Side-chain replacements in a minibinder against an ArsR/SmtB family regulator

The site on this bacterial ArsR/SmtB family transcription factor poses a problem of mixed chemistry. Its helices present aromatic and aliphatic side chains alongside acidic and basic ones, so a binder must cover nonpolar surface while accommodating charges of both signs.

Target sequence: MDIDEGHGSRNADKGKASPIAGELEREDVVRRTAELFGVLSDPTRLKIINVLSRAELCVGDIAKTVGASDSAVSHQLRVLRNMKVVEHRREGKMALYSLRDKHIKRILEQGLGHVQE

Starting minibinder, 76 residues: SNLNIEIILILRPLLELAEEVLEQARELVRREPTDDRKKLLKQVEKLYDKMAKGYDKFAEENPDADEAADAAAKSQ

A model of the two together, with the target as the first chain:
């Protein structure tokens, strides 16, 4: 099946030619943004995301910084890694976590940027 | 303490964005009330309500941070 909605003449509009394509695009944006809210809705998880936006840290340092147990942080990191929000790398025996998702980094910067307005 | 201020400063614009997304979901249903769109709207409503209640509770539990966040926003 041709995914190009080329119904608007093959010589014309290479952009969006179909109102149906525009509606599907808007609906998809709403759906993806709602999933993002699900990620960011938990205050402890948001604290972890915020700390990792500034530094690459192990579980123990994250836990100390956000004021949570190592097990609570490990659980949230597993959730965040499954969502592709964070990643980790090994440095010796230690796993160091960092933010992977560039959209979440931008959202955090925009939120803190409101202080400057 | 500073972390709590930062969380409030992040959550406020996130709630504003969530309100915009909620209105977009409502508009999708108004244009064409398909089952998929109605289901999406209900999901967005639940997420918005959860987020707004979570923010209200967090701000209520951290009144000094809430006040400091207000002061920080005004000093821009």
């Amino acid at each position: 099946m041709d995914i190009d909605e080329g119904h608007g003449s093959r010589n014309a509009d290479k952009g969006k030619a179909s109102p149906i394509a525009g509606e599907l695009e808007r609906e998809d944006v709403v759906r993806r943004t709602a999933e993002l809210f699900g990620v960011l809705s938990d205050p402890t998880r948001l604290k972890i995301i915020n700390v990792l936006s500034r530094a690459e840290l192990c579980v123990g340092d994250i836990a100390k910084t956000v004021g949570a147990s190592d097990s609570a942080v490990s659980h949230q990191l597993r959730v965040l890694r499954n969502m592709k929000v964070v990643e980790h790398r090994r440095e010796g025996k230690m796993a160091l976590y960092s933010l992977r998702d560039k959209h979440i980094k931008r959202i955090l910067e925009q939120g803190l940027g409101h202080v400057q307005e | 303490s500073n972390l709590n201020i930062e969380i409030i400063l992040i959550l406020r614009p996130l709630l504003e964005l969530a309100e915009e997304v909620l209105e977009q979901a409502r508009e999708l249903v108004r244009r064409e009330p398909t089952d998929d769109r109605k289901k999406l709207l209900k999901q967005v409503e639940k997420l918005y309500d959860k987020m707004a209640k979570g923010y209200d509770k967090f701000a209520e539990e951290n009144p000094d941070a809430d006040e400091a966040a207000d002061a920080a926003a005004k000093s821009q």

All structures and binding effects described here are computational predictions, not experimental measurements. The binder meets the site with two helices. Each mutant is compared with the parent, the best design up to that point, which is initially the starting sequence.

Gln43Glu alters a residue in the binder's second helix that has no stable contact with the target. Predicted binding is unchanged. The glutamate finds no steady partner either, which probably explains why the added charge matters little.

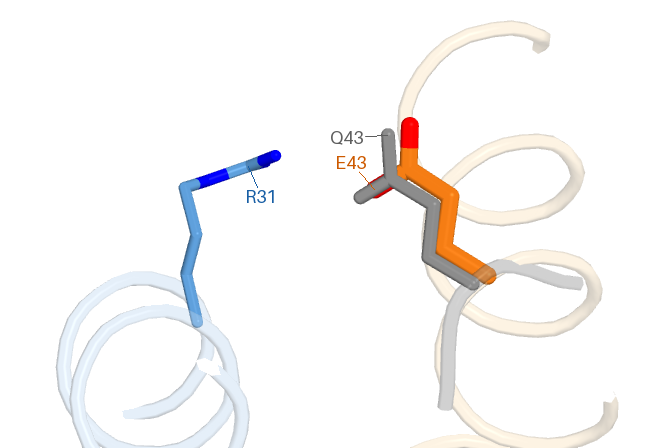
Gln43Glu near target Arg31, with the old side chain in gray, the new one in orange and target residues in blue. Each close-up shows one of several predicted models, with close polar atoms joined by dashes; the text goes by what most predictions agree on, which may be fewer bonds.

Gln24Asn shortens a first-helix residue that only grazes target Val30. The mutant is about as likely to bind, by the model. Asparagine grazes the same valine, and although binder Val21 loses its contact there, the loss appears tolerable.

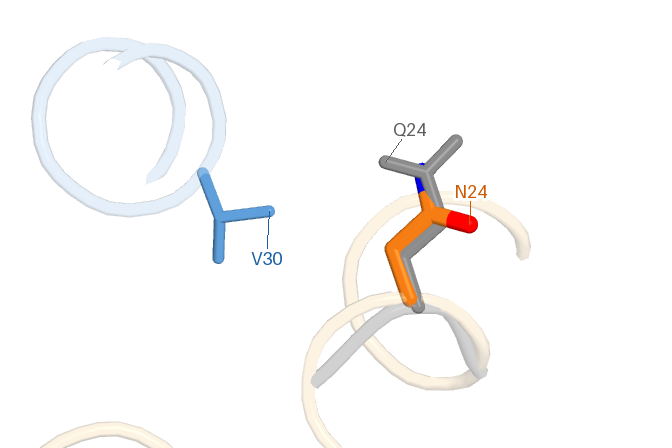
Gln24Asn beside target Val30, with the old binder laid onto the new pose.

Near the start of the first helix, Leu3Met replaces a leucine resting against target Lys47, Val51 and Val66. Predicted binding stays level. Methionine keeps Lys47 and Val51 but gives up Val66, suggesting some latitude in the shape of this nonpolar residue.

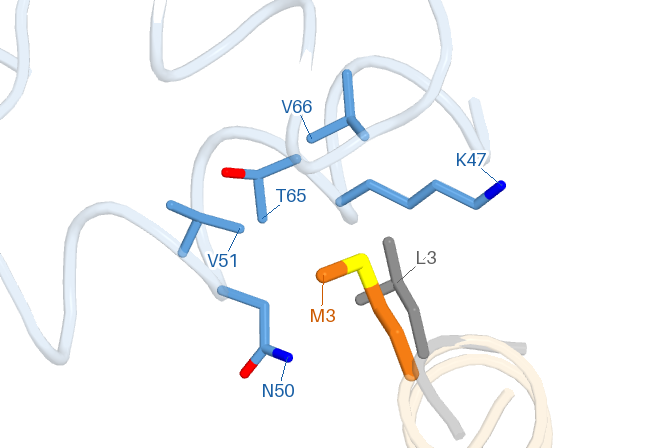
Leu3Met with target Lys47, Asn50, Val51, Thr65 and Val66.

Glu6Gln neutralizes a first-helix residue that hydrogen-bonds to target Asn50 and forms a salt bridge with target Arg54. The result is an equally good predicted binder. Glutamine hydrogen-bonds to both and also meets target Leu112, so the negative charge seems dispensable.

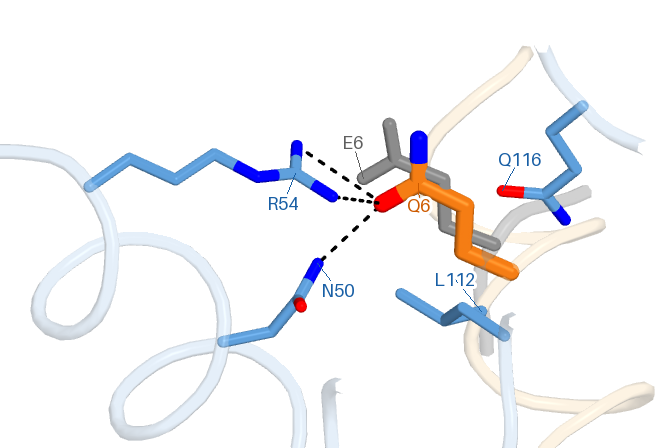
Glu6Gln with target Asn50, Arg54, Leu112 and Gln116.

Arg31Asn removes a first-helix arginine that pairs with target Glu23 but also lies near the like charge of target Arg26. Predicted binding is essentially the same. Asparagine hydrogen-bonds to Glu23, and relief of the repulsion may offset the lost salt bridge.

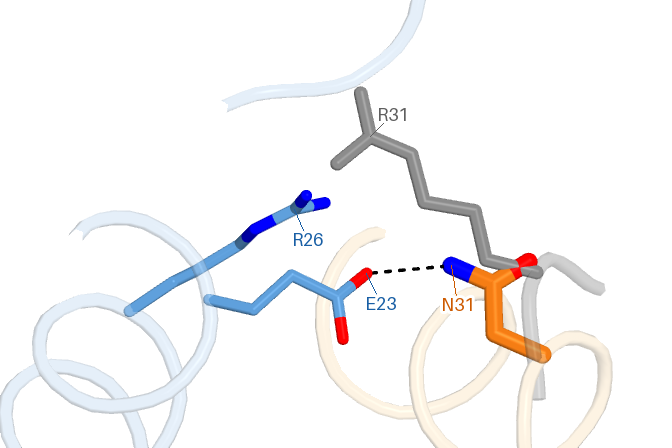
Arg31Asn in the binder, with target Glu23 and Arg26.

In the second helix, Lys50His exchanges a lysine that just brushes target Ser41. The model finds no real difference in binding. Histidine makes equally marginal contact, so little seems to be gained or lost.

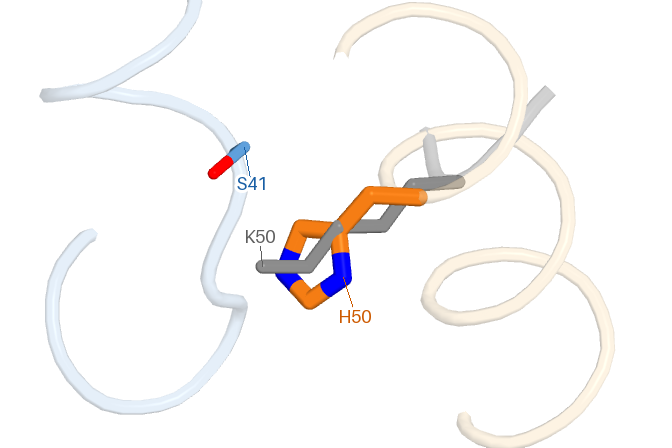
Lys50His beside target Ser41.

Glu6Arg reverses the charge of the glutamate that engages target Asn50 and Arg54. Predicted binding is again unchanged. Arginine loses both polar interactions and sits near the positive Arg54, but lies against target Leu112. That nonpolar contact, shared with the glutamine mutant, may compensate, or the polar interactions may simply contribute little.

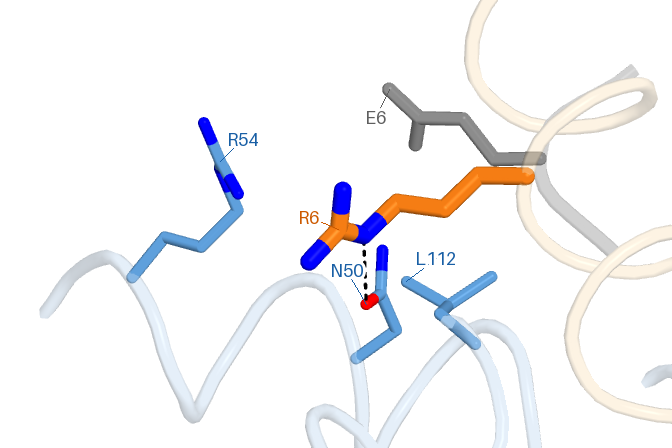
Glu6Arg with target Asn50, Arg54 and Leu112.

Ala25Arg puts a long, charged side chain in place of a first-helix alanine in slight contact with target Val30. It is predicted to weaken binding, and the starting design remains the parent. The model cannot place this mutant reliably, so its contacts offer no explanation, though crowding near Val30 is one possibility.

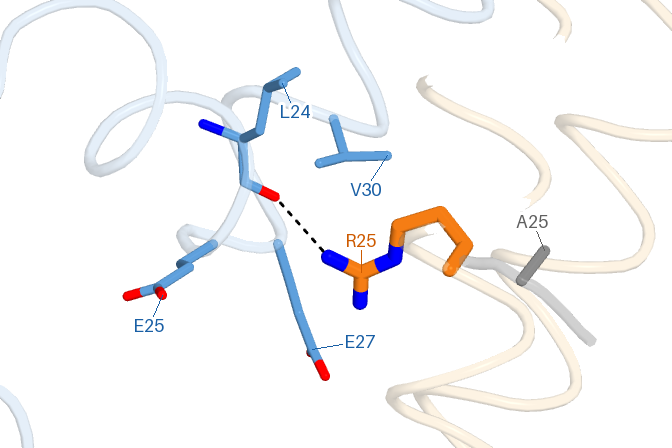
Ala25Arg with target Leu24, Glu25, Glu27 and Val30.

Phe58Val reduces a second-helix aromatic residue that lies against target Pro43 and Lys47. This mutant is a better predicted binder and becomes the parent. Valine retains only Pro43, while binder Lys50 now settles against target Ser41. Removing the bulky ring may let the second helix seat more favorably.

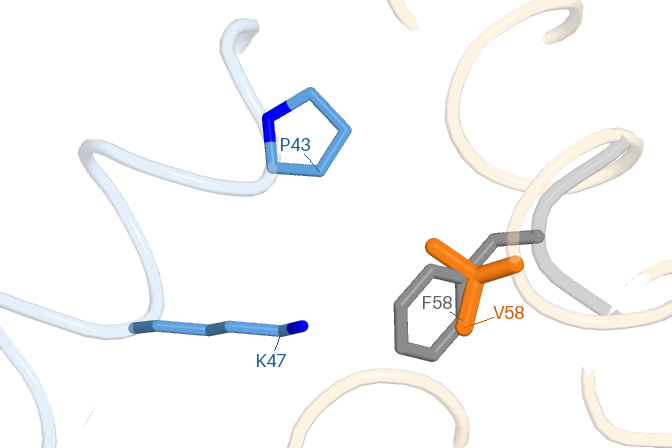
Phe58Val with target Pro43 and Lys47.

Arg37Asn replaces a second-helix arginine that forms salt bridges with target Glu23 and Glu27. Predicted binding is reduced, and the replacement is discarded. Asparagine scarcely reaches Glu27. Binder Leu17 gains contact with target Thr33, and binder Glu32 no longer lies near the like charge of target Glu23, but neither change appears to repay the loss of a long cation serving both carboxylates.

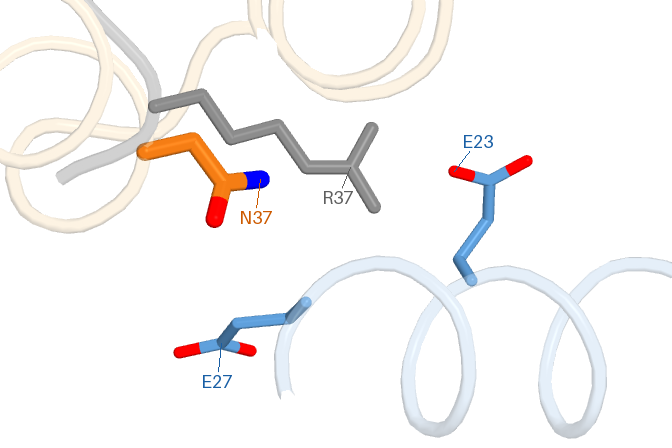
Arg37Asn with target Glu23 and Glu27.

Pro13His changes a first-helix proline that touched target Gly111 in the starting design but has no steady contact in the present parent. The replacement is predicted to strengthen binding, giving the new parent Pro13His + Phe58Val. Histidine lies against target Ile107, Gln110 and Gly111 and hydrogen-bonds to Gln110. Binder Leu9 gains target Leu112 and binder Leu14 gains target Leu46, while binder Val21 loses target Val30. The imidazole plausibly suits this patch by offering both a flat face and polar nitrogens, and removing proline may also regularize the helix.

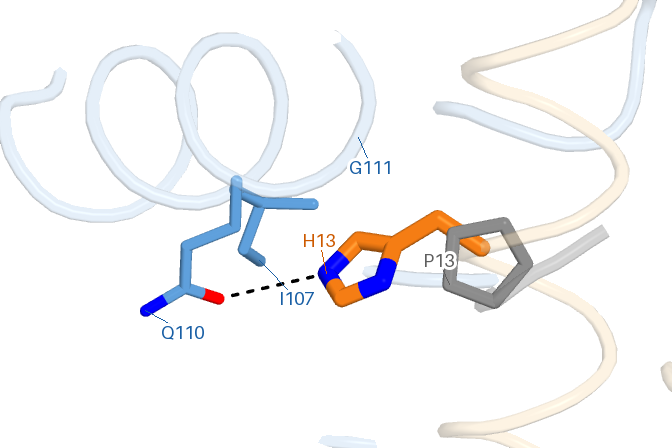
Pro13His with target Ile107, Gln110 and Gly111.

Leu40Glu introduces charge where the second helix rests on target Val30 and Arg31. Predicted binding holds steady, and the parent is kept. Glutamate touches the same residues, perhaps through its methylene groups. Elsewhere, binder His13, Leu14 and Leu28 lose contact with target Ile107, Leu46 and Val30, respectively, at no evident net cost.

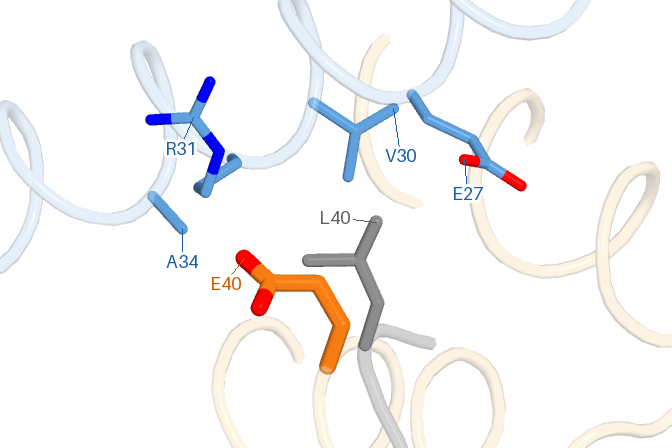
Leu40Glu in the binder, with target Glu27, Val30, Arg31 and Ala34.

Leu11Gln substitutes an amide for a first-helix leucine in contact with target Leu46. The mutant is more likely to bind, by the model, and the parent becomes Leu11Gln + Pro13His + Phe58Val. Glutamine only skims target Pro43 and Leu46, and binder Leu28 loses target Val30. The contacts do not explain the gain.

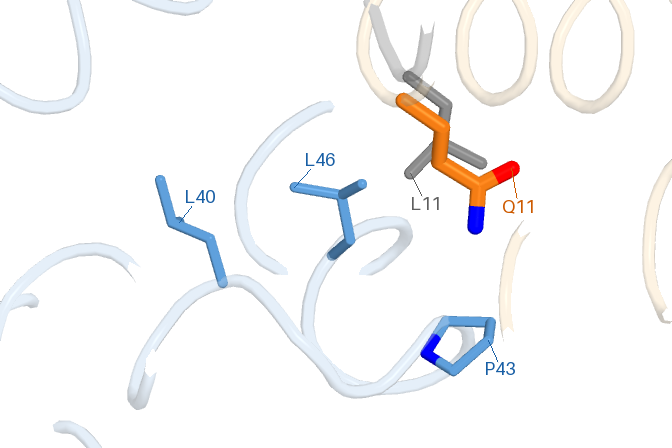
Leu11Gln with target Leu40, Pro43 and Leu46.

Arg31Leu removes the binder arginine's salt bridge to target Glu23. Predicted binding is comparable, so the arginine stays. Leucine hardly meets target Glu23 or Arg26. Since asparagine was also tolerated in an earlier parent, this ion pair seems to matter less than those of binder Arg37.

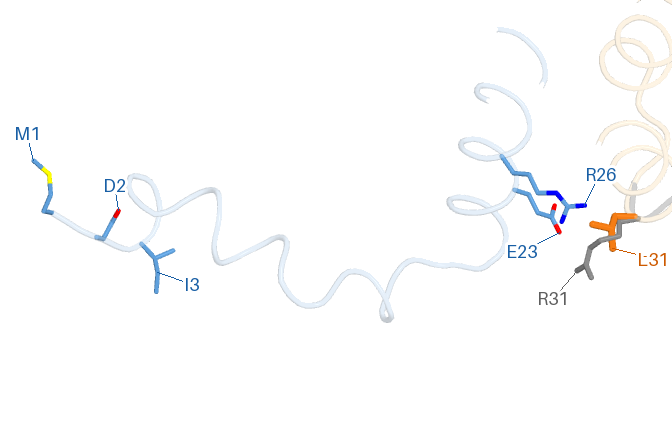
Arg31Leu in the binder, with target Glu23 and Arg26 and the target's N-terminal residues.

Gln43Glu is tested again in the current parent, where the glutamine still lacks a stable target contact. There is no appreciable change in predicted binding, and the parent stands. Glutamate also remains unpartnered, consistent with a position outside the working interface.

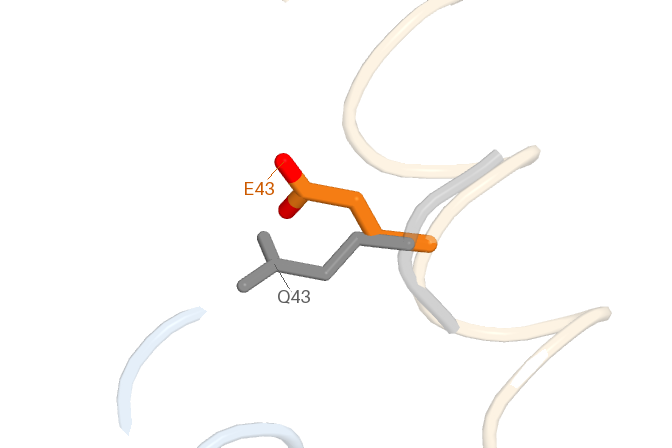
Gln43Glu, with no target residue close enough to be drawn.

Leu14Lys places a charge in the middle of the first helix, where leucine contacts target Phe37, Leu40 and Leu46. The mutant is a far poorer predicted binder and is rejected. Lysine keeps contact with target Leu40 and hydrogen-bonds to its backbone, but loses Phe37 and Leu46. Binder Leu9 shifts from target Leu112 to Val115, while binder Leu28 and Leu47 gain target Val30 and Gly38, respectively. These adjustments probably cannot cover the cost of stripping water from an ammonium group and placing it in a nonpolar patch.

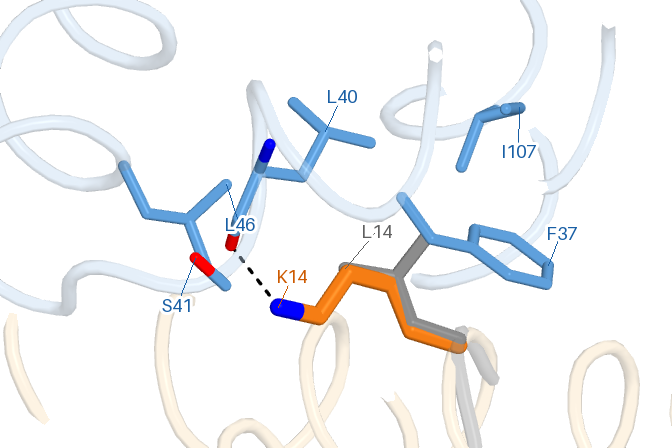
Leu14Lys with target Phe37, Leu40, Ser41, Leu46 and Ile107.

The best design overall is Leu11Gln + Pro13His + Phe58Val. It is a far better predicted binder than the starting sequence, and its interface is modelled with confidence.

Final sequence: SNLNIEIILIQRHLLELAEEVLEQARELVRREPTDDRKKLLKQVEKLYDKMAKGYDKVAEENPDADEAADAAAKSQ

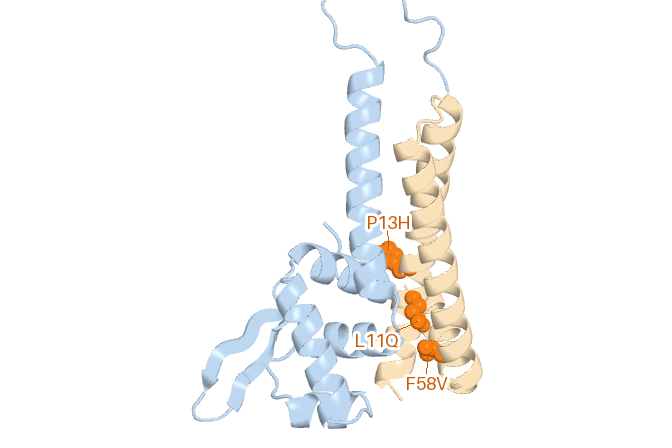
The final complex, with the target in pale blue, the binder in pale orange and the side chains that differ from the start as orange spheres.

For this target, the predictions favor a nonpolar stripe along the binder's first helix. Binder Leu14 sits at its center, against target Phe37, Leu40 and Leu46. Binder Ile7 and Ile10 also cover target Leu46, and binder Leu17, Ala18, Val21 and the second helix's Met51 surround target Phe37, although none of these supporting positions was varied. Around the stripe, the model prefers histidine at binder position 13 to meet target Gln110, arginine at 37 to pair with target Glu23 and Glu27, valine over phenylalanine at 58 beside target Pro43, and glutamine over leucine at 11.

Binder positions 3, 6, 24, 31, 40, 43 and 50 tolerate the replacements tried, so a modelled contact, even a salt bridge, need not be essential. The predictions argue against a short neutral residue at binder position 37, a bulky cation in place of the alanine at 25 and, most strongly, a positive charge in place of the leucine at 14.